# Editing an antibody Fv against ejaculatory bulb-specific protein 3

The target was ejaculatory bulb-specific protein 3 from bees (Anthophila), and the binder was an antibody Fv.

Target sequence: MLFAIFAITFAEEEEKYSSKYDDIDIDEILANPKLRNQYLDCYLGRKPCLTADAKYFKDKFPEAMATKCKKCTDKQVIFFDKAVSWFTENEPENWKKIVETAIRDAQNKEKE

Starting Fv: VH: QVQLQQPGADLVRPGVSVKLSCKASGYTFTNHDMNWVKQRPGQGLEWIGMITPLVDFTRLSQKFKDKATLTVDKSSSTAYMQLSSPTSEDSAVYYCARELSFFFAFAYWGQGTLVTVSA VL: DIVLTQSPASLTVSLGQRATISCRASKSDSDDGSIIIEWYQQKPGQPPKLLIYRTSNLQSGIPARFSGSGSRTDFTLTINPVEADDVATYYCQQGGLFSTTFGGGTKLEIK

Residues are numbered sequentially along each chain, not by an antibody scheme. Binder residues carry VH or VL, and all others belong to the target. Every structure and change in binding described here was computed, not measured.

The site combined helical surfaces with exposed loops. CDR-H2 lay along the target helix running from Trp95 to Glu110, while CDR-H3 reached Met65, Asp81 and Val84. The light chain met Ala66, the Lys68–Lys70 loop, Glu14, Ala106 and Gln107. Each variant was built on the baseline, meaning the best design up to that point, and compared with it.

## 1. VL Arg54Leu/Phe98Tyr

With VL Arg54Leu/Phe98Tyr, predicted binding was far poorer. VL Arg54, in CDR-L2, had hydrogen-bonded to the backbone of Lys68 and Cys69, which a leucine side chain cannot do. VL Phe98, in CDR-L3, had rested against Ala106 and Gln107. The variant could not be placed reliably on the target, so its new contacts were unknown.

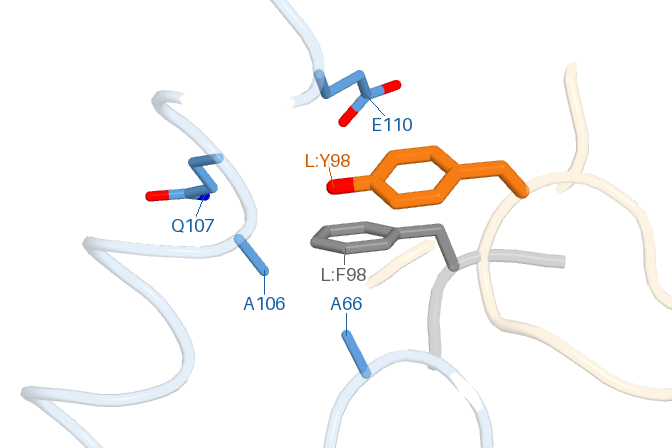
VL Phe98Tyr laid onto the baseline pose near Ala106, Gln107 and Glu110, with the old side chain gray, the new one orange and target residues blue. In every panel, a dashed line is a polar contact in that particular model; only those that persist from model to model count as bonds in the text.

## 2. VH Phe103Trp/VL Gly96Leu

The predicted effect of VH Phe103Trp/VL Gly96Leu was unfavorable. In CDR-H3, the tryptophan kept contact with Lys68 and Cys69 and added Ala64 and Met65. In CDR-L3, leucine pressed against Thr67 where glycine had only grazed Ala66. However, VH Ser101 lost its hydrogen bond to Asp81, and VL Phe98 left Gln107. The added bulk may have shifted neighboring residues.

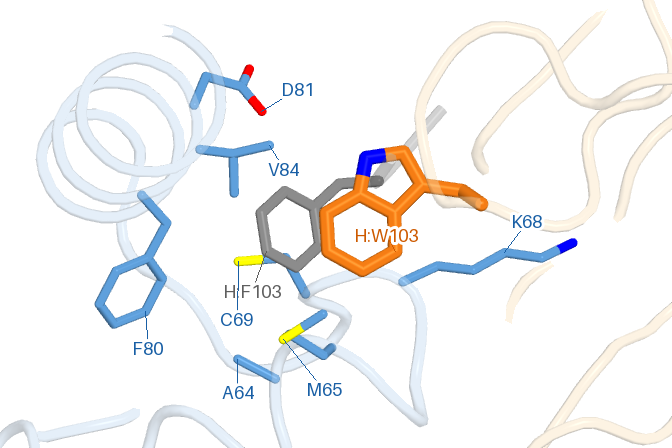
VH Phe103Trp with Ala64, Met65, Lys68 and Cys69.

## 3. VH Phe102Pro/VL Asp31Glu

VH Phe102Pro/VL Asp31Glu was predicted to be beneficial and became the baseline. Proline kept the contacts with Met65 and Val84 despite its smaller size, and neighboring VH Phe103 gained Ala64. VL Glu31, in CDR-L1, only brushed Glu15. Proline may have held CDR-H3 in a useful shape, although the two edits were not separated.

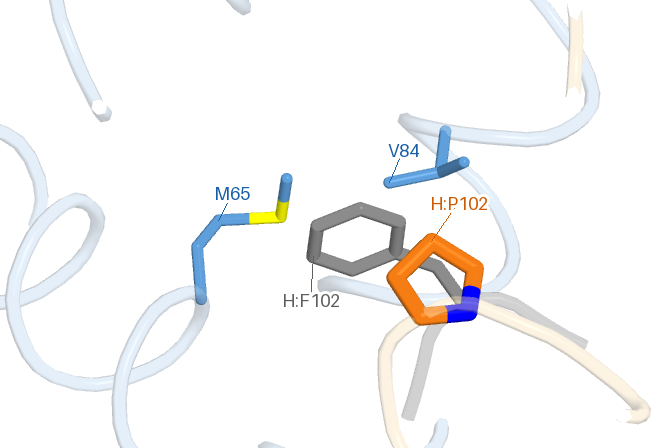
VH Phe102Pro with Met65 and Val84.

## 4. VH Leu54Pro/VL Gly96Leu

VH Leu54Pro/VL Gly96Leu rendered the binder much less potent in the prediction, and no dependable pose emerged. VH Leu54, in CDR-H2, had covered Trp95, Lys96 and Val99. Proline offers less reach and constrains the backbone. VL Gly96Leu had now appeared in two losing variants, so either edit could have contributed.

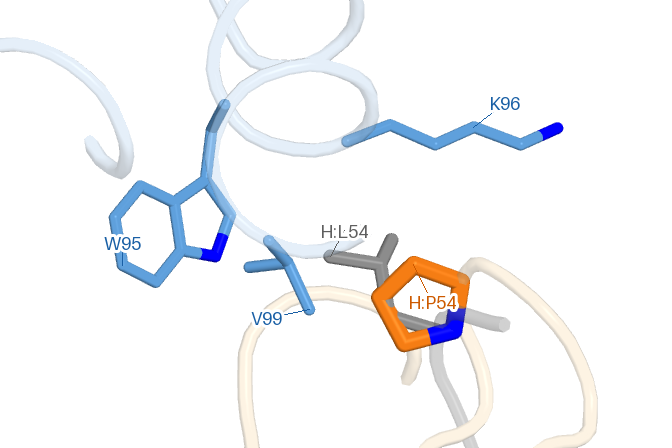
VH Leu54Pro with Trp95, Lys96 and Val99.

## 5. VH Leu54Val/Phe104Val

The VH Leu54Val/Phe104Val variant, set against the baseline, was a roughly equivalent predicted binder and was not kept. VH Val54 held Lys96 and Val99 but missed Trp95, and VH Val104, in CDR-H3, gave up Val77. The VH Arg59 salt bridge to Glu110 and the VH Phe103 contact with Ala64 also disappeared, while VL Leu97 gained Ile103. Those lost contacts therefore seemed dispensable here.

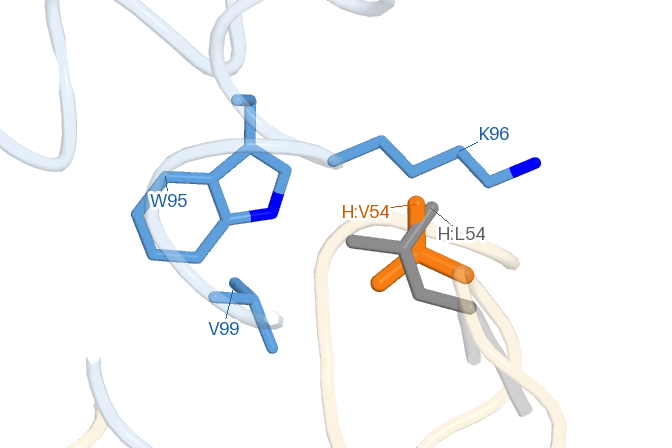
VH Leu54Val with Trp95, Lys96 and Val99.

## 6. VH Phe103Trp/Phe106Ser

VH Phe103Trp/Phe106Ser appeared favorable to predicted binding, and both edits were carried forward. By now VH Phe103 sat among Ala64, Met65, Lys68, Cys69, Phe80, Asp81 and Val84. Tryptophan exchanged Lys68 for Phe61, plausibly filling this largely hydrophobic pocket better. VL Ile36 picked up Lys68, and the VH Arg59 salt bridge was lost.

VH position 106 made no lasting target contact before or after, though it could have acted indirectly. The same tryptophan had lost in variant 2, so the partner edit or the intervening changes evidently mattered.

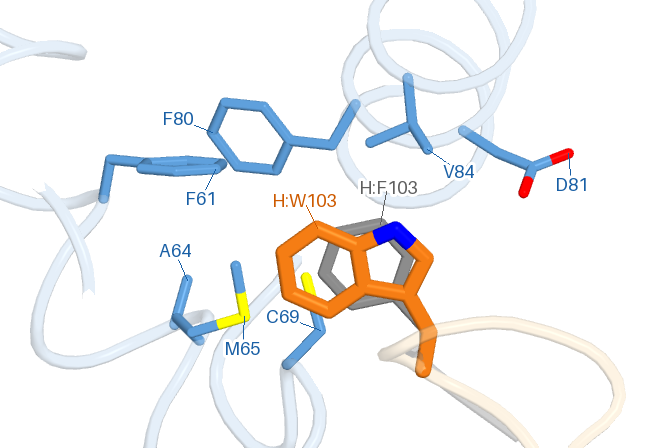
VH Phe103Trp with Phe61, Met65, Phe80 and Val84.

## 7. VL Asp32Pro/Ile36Asp

With VL Asp32Pro/Ile36Asp in CDR-L1, binding was expected to be much poorer. Proline removed a salt bridge to Lys71. Aspartate stayed against Lys70 but lost the isoleucine's contact with Lys68, and it formed no salt bridge with either lysine. VL Arg54 also lost its hydrogen bond to Lys68, and VH Pro102 left Met65, suggesting that the disturbance spread beyond the edited loop.

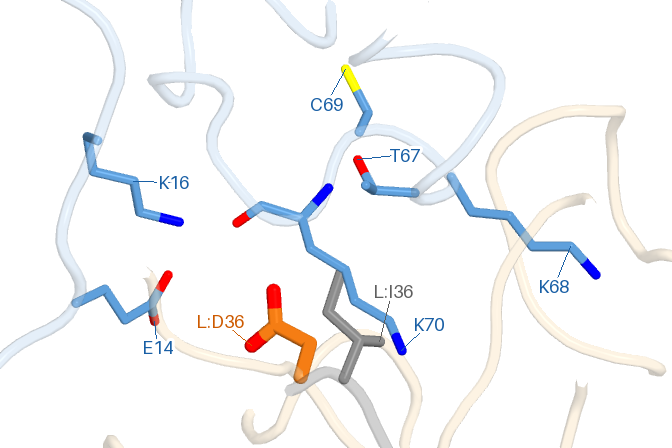
VL Ile36Asp with Lys68, Cys69 and Lys70.

## 8. VL Asp32Tyr/Leu97Met

The modelled effect of VL Asp32Tyr/Leu97Met was about neutral, so the baseline stood. Tyrosine traded the Lys71 salt bridge for packing against Lys70. Methionine, in CDR-L3, added Met65 and Ile103 and preserved the backbone-to-backbone hydrogen bond with Ala66. VL Ile36 lost Lys68. The charge at VL position 32 thus seemed replaceable, at least alongside this partner edit.

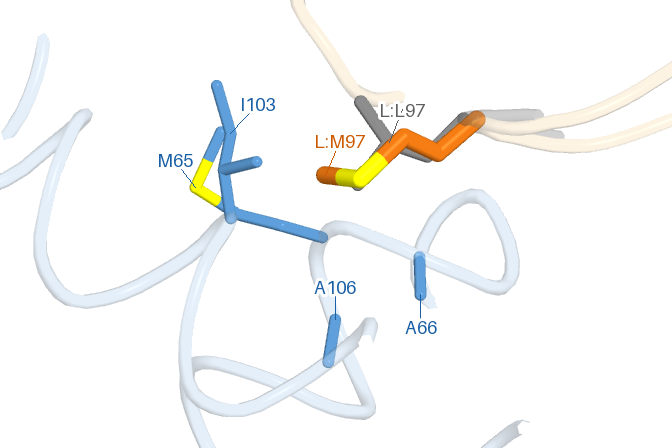
VL Leu97Met with Met65, Ala66 and Ile103.

## 9. VL Asp29Trp/Arg54Tyr

For VL Asp29Trp/Arg54Tyr, the computed verdict was strongly detrimental, with no trustworthy pose. VL Asp29, in CDR-L1, had only skimmed Lys70, whereas VL Arg54 had bonded to the backbone of Lys68 and Cys69. Tyrosine lacks arginine's multiple hydrogen-bond donors, a plausible cause, although the bulky tryptophan could also have interfered.

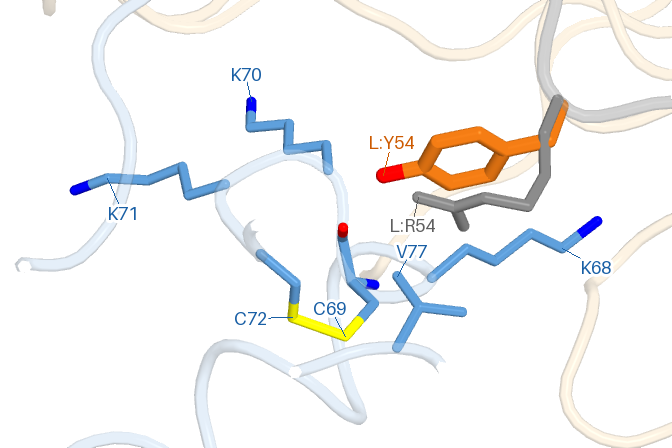
VL Arg54Tyr laid onto the baseline pose near Lys68, Cys69 and Lys70.

## 10. VH Ser101His/VL Arg54Val

VH Ser101His/VL Arg54Val sharply reduced predicted potency. Histidine, in CDR-H3, turned a faint contact with Asp81 into a hydrogen bond with packing. Valine, however, made no persistent contact where arginine had held the target backbone. VH Pro102 lost Met65 and VH Trp103 lost Asp81. Three large losses now shared the removal of VL Arg54, suggesting that it anchored the interface.

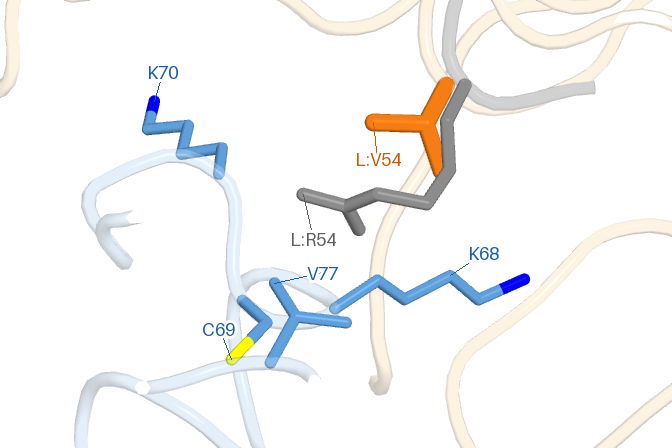
VL Arg54Val with Lys68, Cys69 and Lys70.

## 11. VH Leu54Ile/VL Phe98Tyr

The VH Leu54Ile/VL Phe98Tyr variant was a far weaker predicted binder than the baseline. Isoleucine lost Trp95 but kept Lys96 and Val99. Tyrosine lost Gln107 but kept Ala106 and Glu110, and VL Ile36 left Lys68. These small changes did not readily explain so large a drop. Since losing Trp95 had been tolerated in variant 5, the tyrosine was the likelier cause.

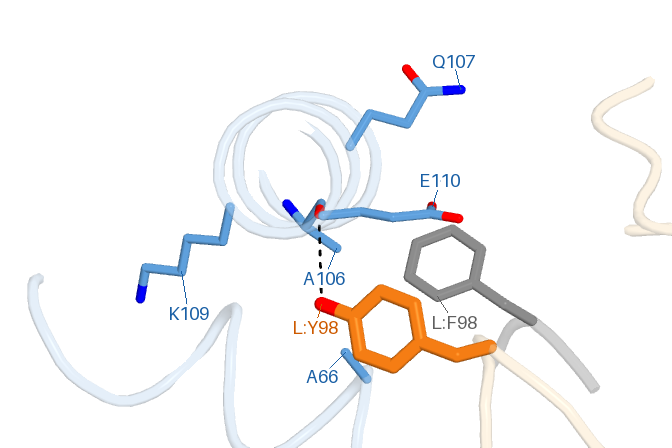
VL Phe98Tyr with Ala106, Gln107 and Glu110.

## 12. VL Glu31Asn/Gly96Asp

In the model, VL Glu31Asn/Gly96Asp seemed favorable to binding, and it became the baseline. Asparagine lightly touched Glu15. Aspartate, like glycine, only grazed Ala66 and Lys68, adding a faint touch on Thr67, while VL Ile36 lost Lys68. The contacts did not explain the gain. Removing a negative charge near Glu15 and adding one near Lys68 may have improved the electrostatic match.

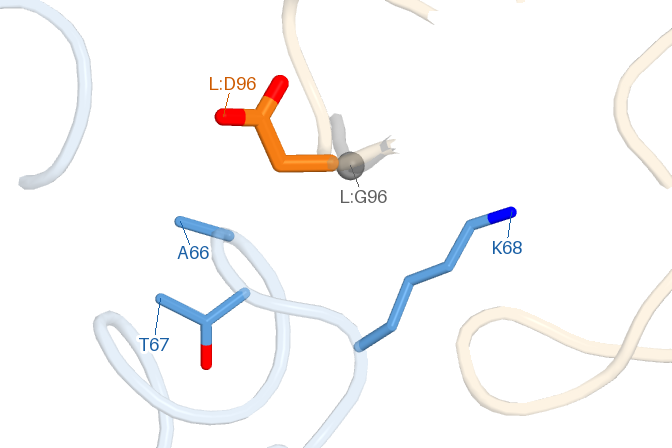
VL Gly96Asp with Ala66, Thr67 and Lys68.

## 13. VH Leu54Ile/VL Leu97Phe

With VH Leu54Ile/VL Leu97Phe, predicted binding was comparable, and neither edit was kept. Of the leucine's contacts, isoleucine retained only Lys96. Phenylalanine preserved the packing on Ala66 and Ile103 and the backbone hydrogen bond, which needs no particular side chain. VL Asp96 settled against Thr67, and VL Phe98 lost Glu110. Tolerance of isoleucine here pointed further toward tyrosine as the problem in variant 11.

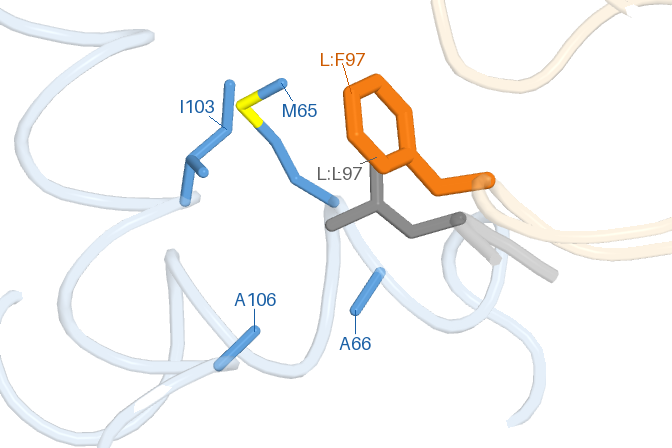
VL Leu97Phe with Met65, Ala66 and Ile103.

## 14. VH Leu54Lys/VL Asp32Asn

The computed effect of VH Leu54Lys/VL Asp32Asn was unfavorable. Lysine kept Trp95 and Lys96 but lost Val99, and it put a positive charge beside Lys96. In this baseline, VL Asp32 made a salt bridge with Lys70 and a backbone hydrogen bond to Glu15. Asparagine lost both and merely brushed Glu13–Glu15. VL Phe98 also left Glu110. Either charge change could have been costly.

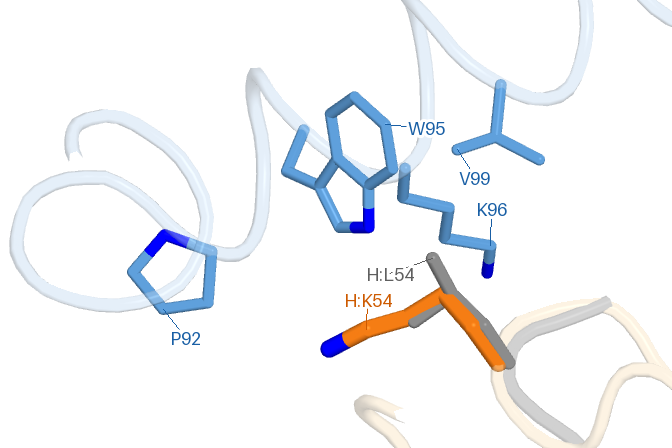
VH Leu54Lys with Trp95, Lys96 and Val99.

## 15. VH Pro102Arg/VL Phe98Tyr

VH Pro102Arg/VL Phe98Tyr was predicted to be highly detrimental. Arginine still lay against Met65 but lacked proline's backbone constraint. Tyrosine again lost Gln107, although it gained Ala66 and a hydrogen bond to the Ala106 backbone. VL Asp96 gained Thr67, while VL Arg54 came close to the similarly charged Lys16. The extra hydrogen bond did not rescue the variant, perhaps because accommodating the hydroxyl shifted the fit.

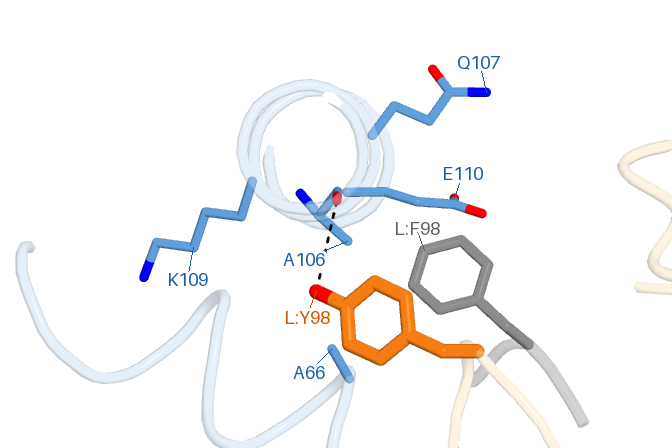
VL Phe98Tyr with Ala66, Ala106, Gln107 and Glu110.

## The resulting design

The best design was variant 12, with a confidently modelled interface and far better predicted binding than the start. Relative to the starting Fv, it carried VH Phe102Pro/Phe103Trp/Phe106Ser and VL Asp31Asn/Gly96Asp.

Final Fv: VH: QVQLQQPGADLVRPGVSVKLSCKASGYTFTNHDMNWVKQRPGQGLEWIGMITPLVDFTRLSQKFKDKATLTVDKSSSTAYMQLSSPTSEDSAVYYCARELSPWFASAYWGQGTLVTVSA VL: DIVLTQSPASLTVSLGQRATISCRASKSDSNDGSIIIEWYQQKPGQPPKLLIYRTSNLQSGIPARFSGSGSRTDFTLTINPVEADDVATYYCQQGDLFSTTFGGGTKLEIK

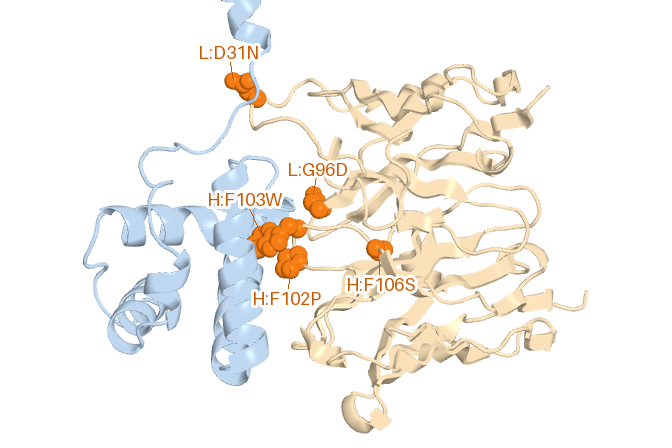
The whole final complex, with the target pale blue, the binder pale orange and side chains that differ from the start as orange spheres.

## What this target wants from a binder

The predictions favored a large aromatic at VH 103, filling the pocket around Phe61, Met65, Phe80 and Val84, with proline beside it at VH 102. They also favored arginine at VL 54, bonding to the backbone of Lys68 and Cys69, and phenylalanine at VL 98, against Ala106, Gln107 and Glu110. Every variant that replaced that arginine or put tyrosine at VL 98 fared far worse.

Other positions were more forgiving. VH 54 accepted leucine, valine or isoleucine against the helix around Lys96. VL 97 accepted leucine, methionine or phenylalanine, each keeping the backbone bond to Ala66. At the charged margins, the best design paired neutral VL Asn31 near Glu15 with acidic VL Asp96 near Lys68 and VL Asp32 at Lys70.

The predictions argued against proline or lysine at VH 54, arginine at VH 102, leucine at VL 96, and VL Asp32Pro/Ile36Asp. Because every variant combined two edits, these preferences remained inferences, strongest where the same outcome recurred with different partners.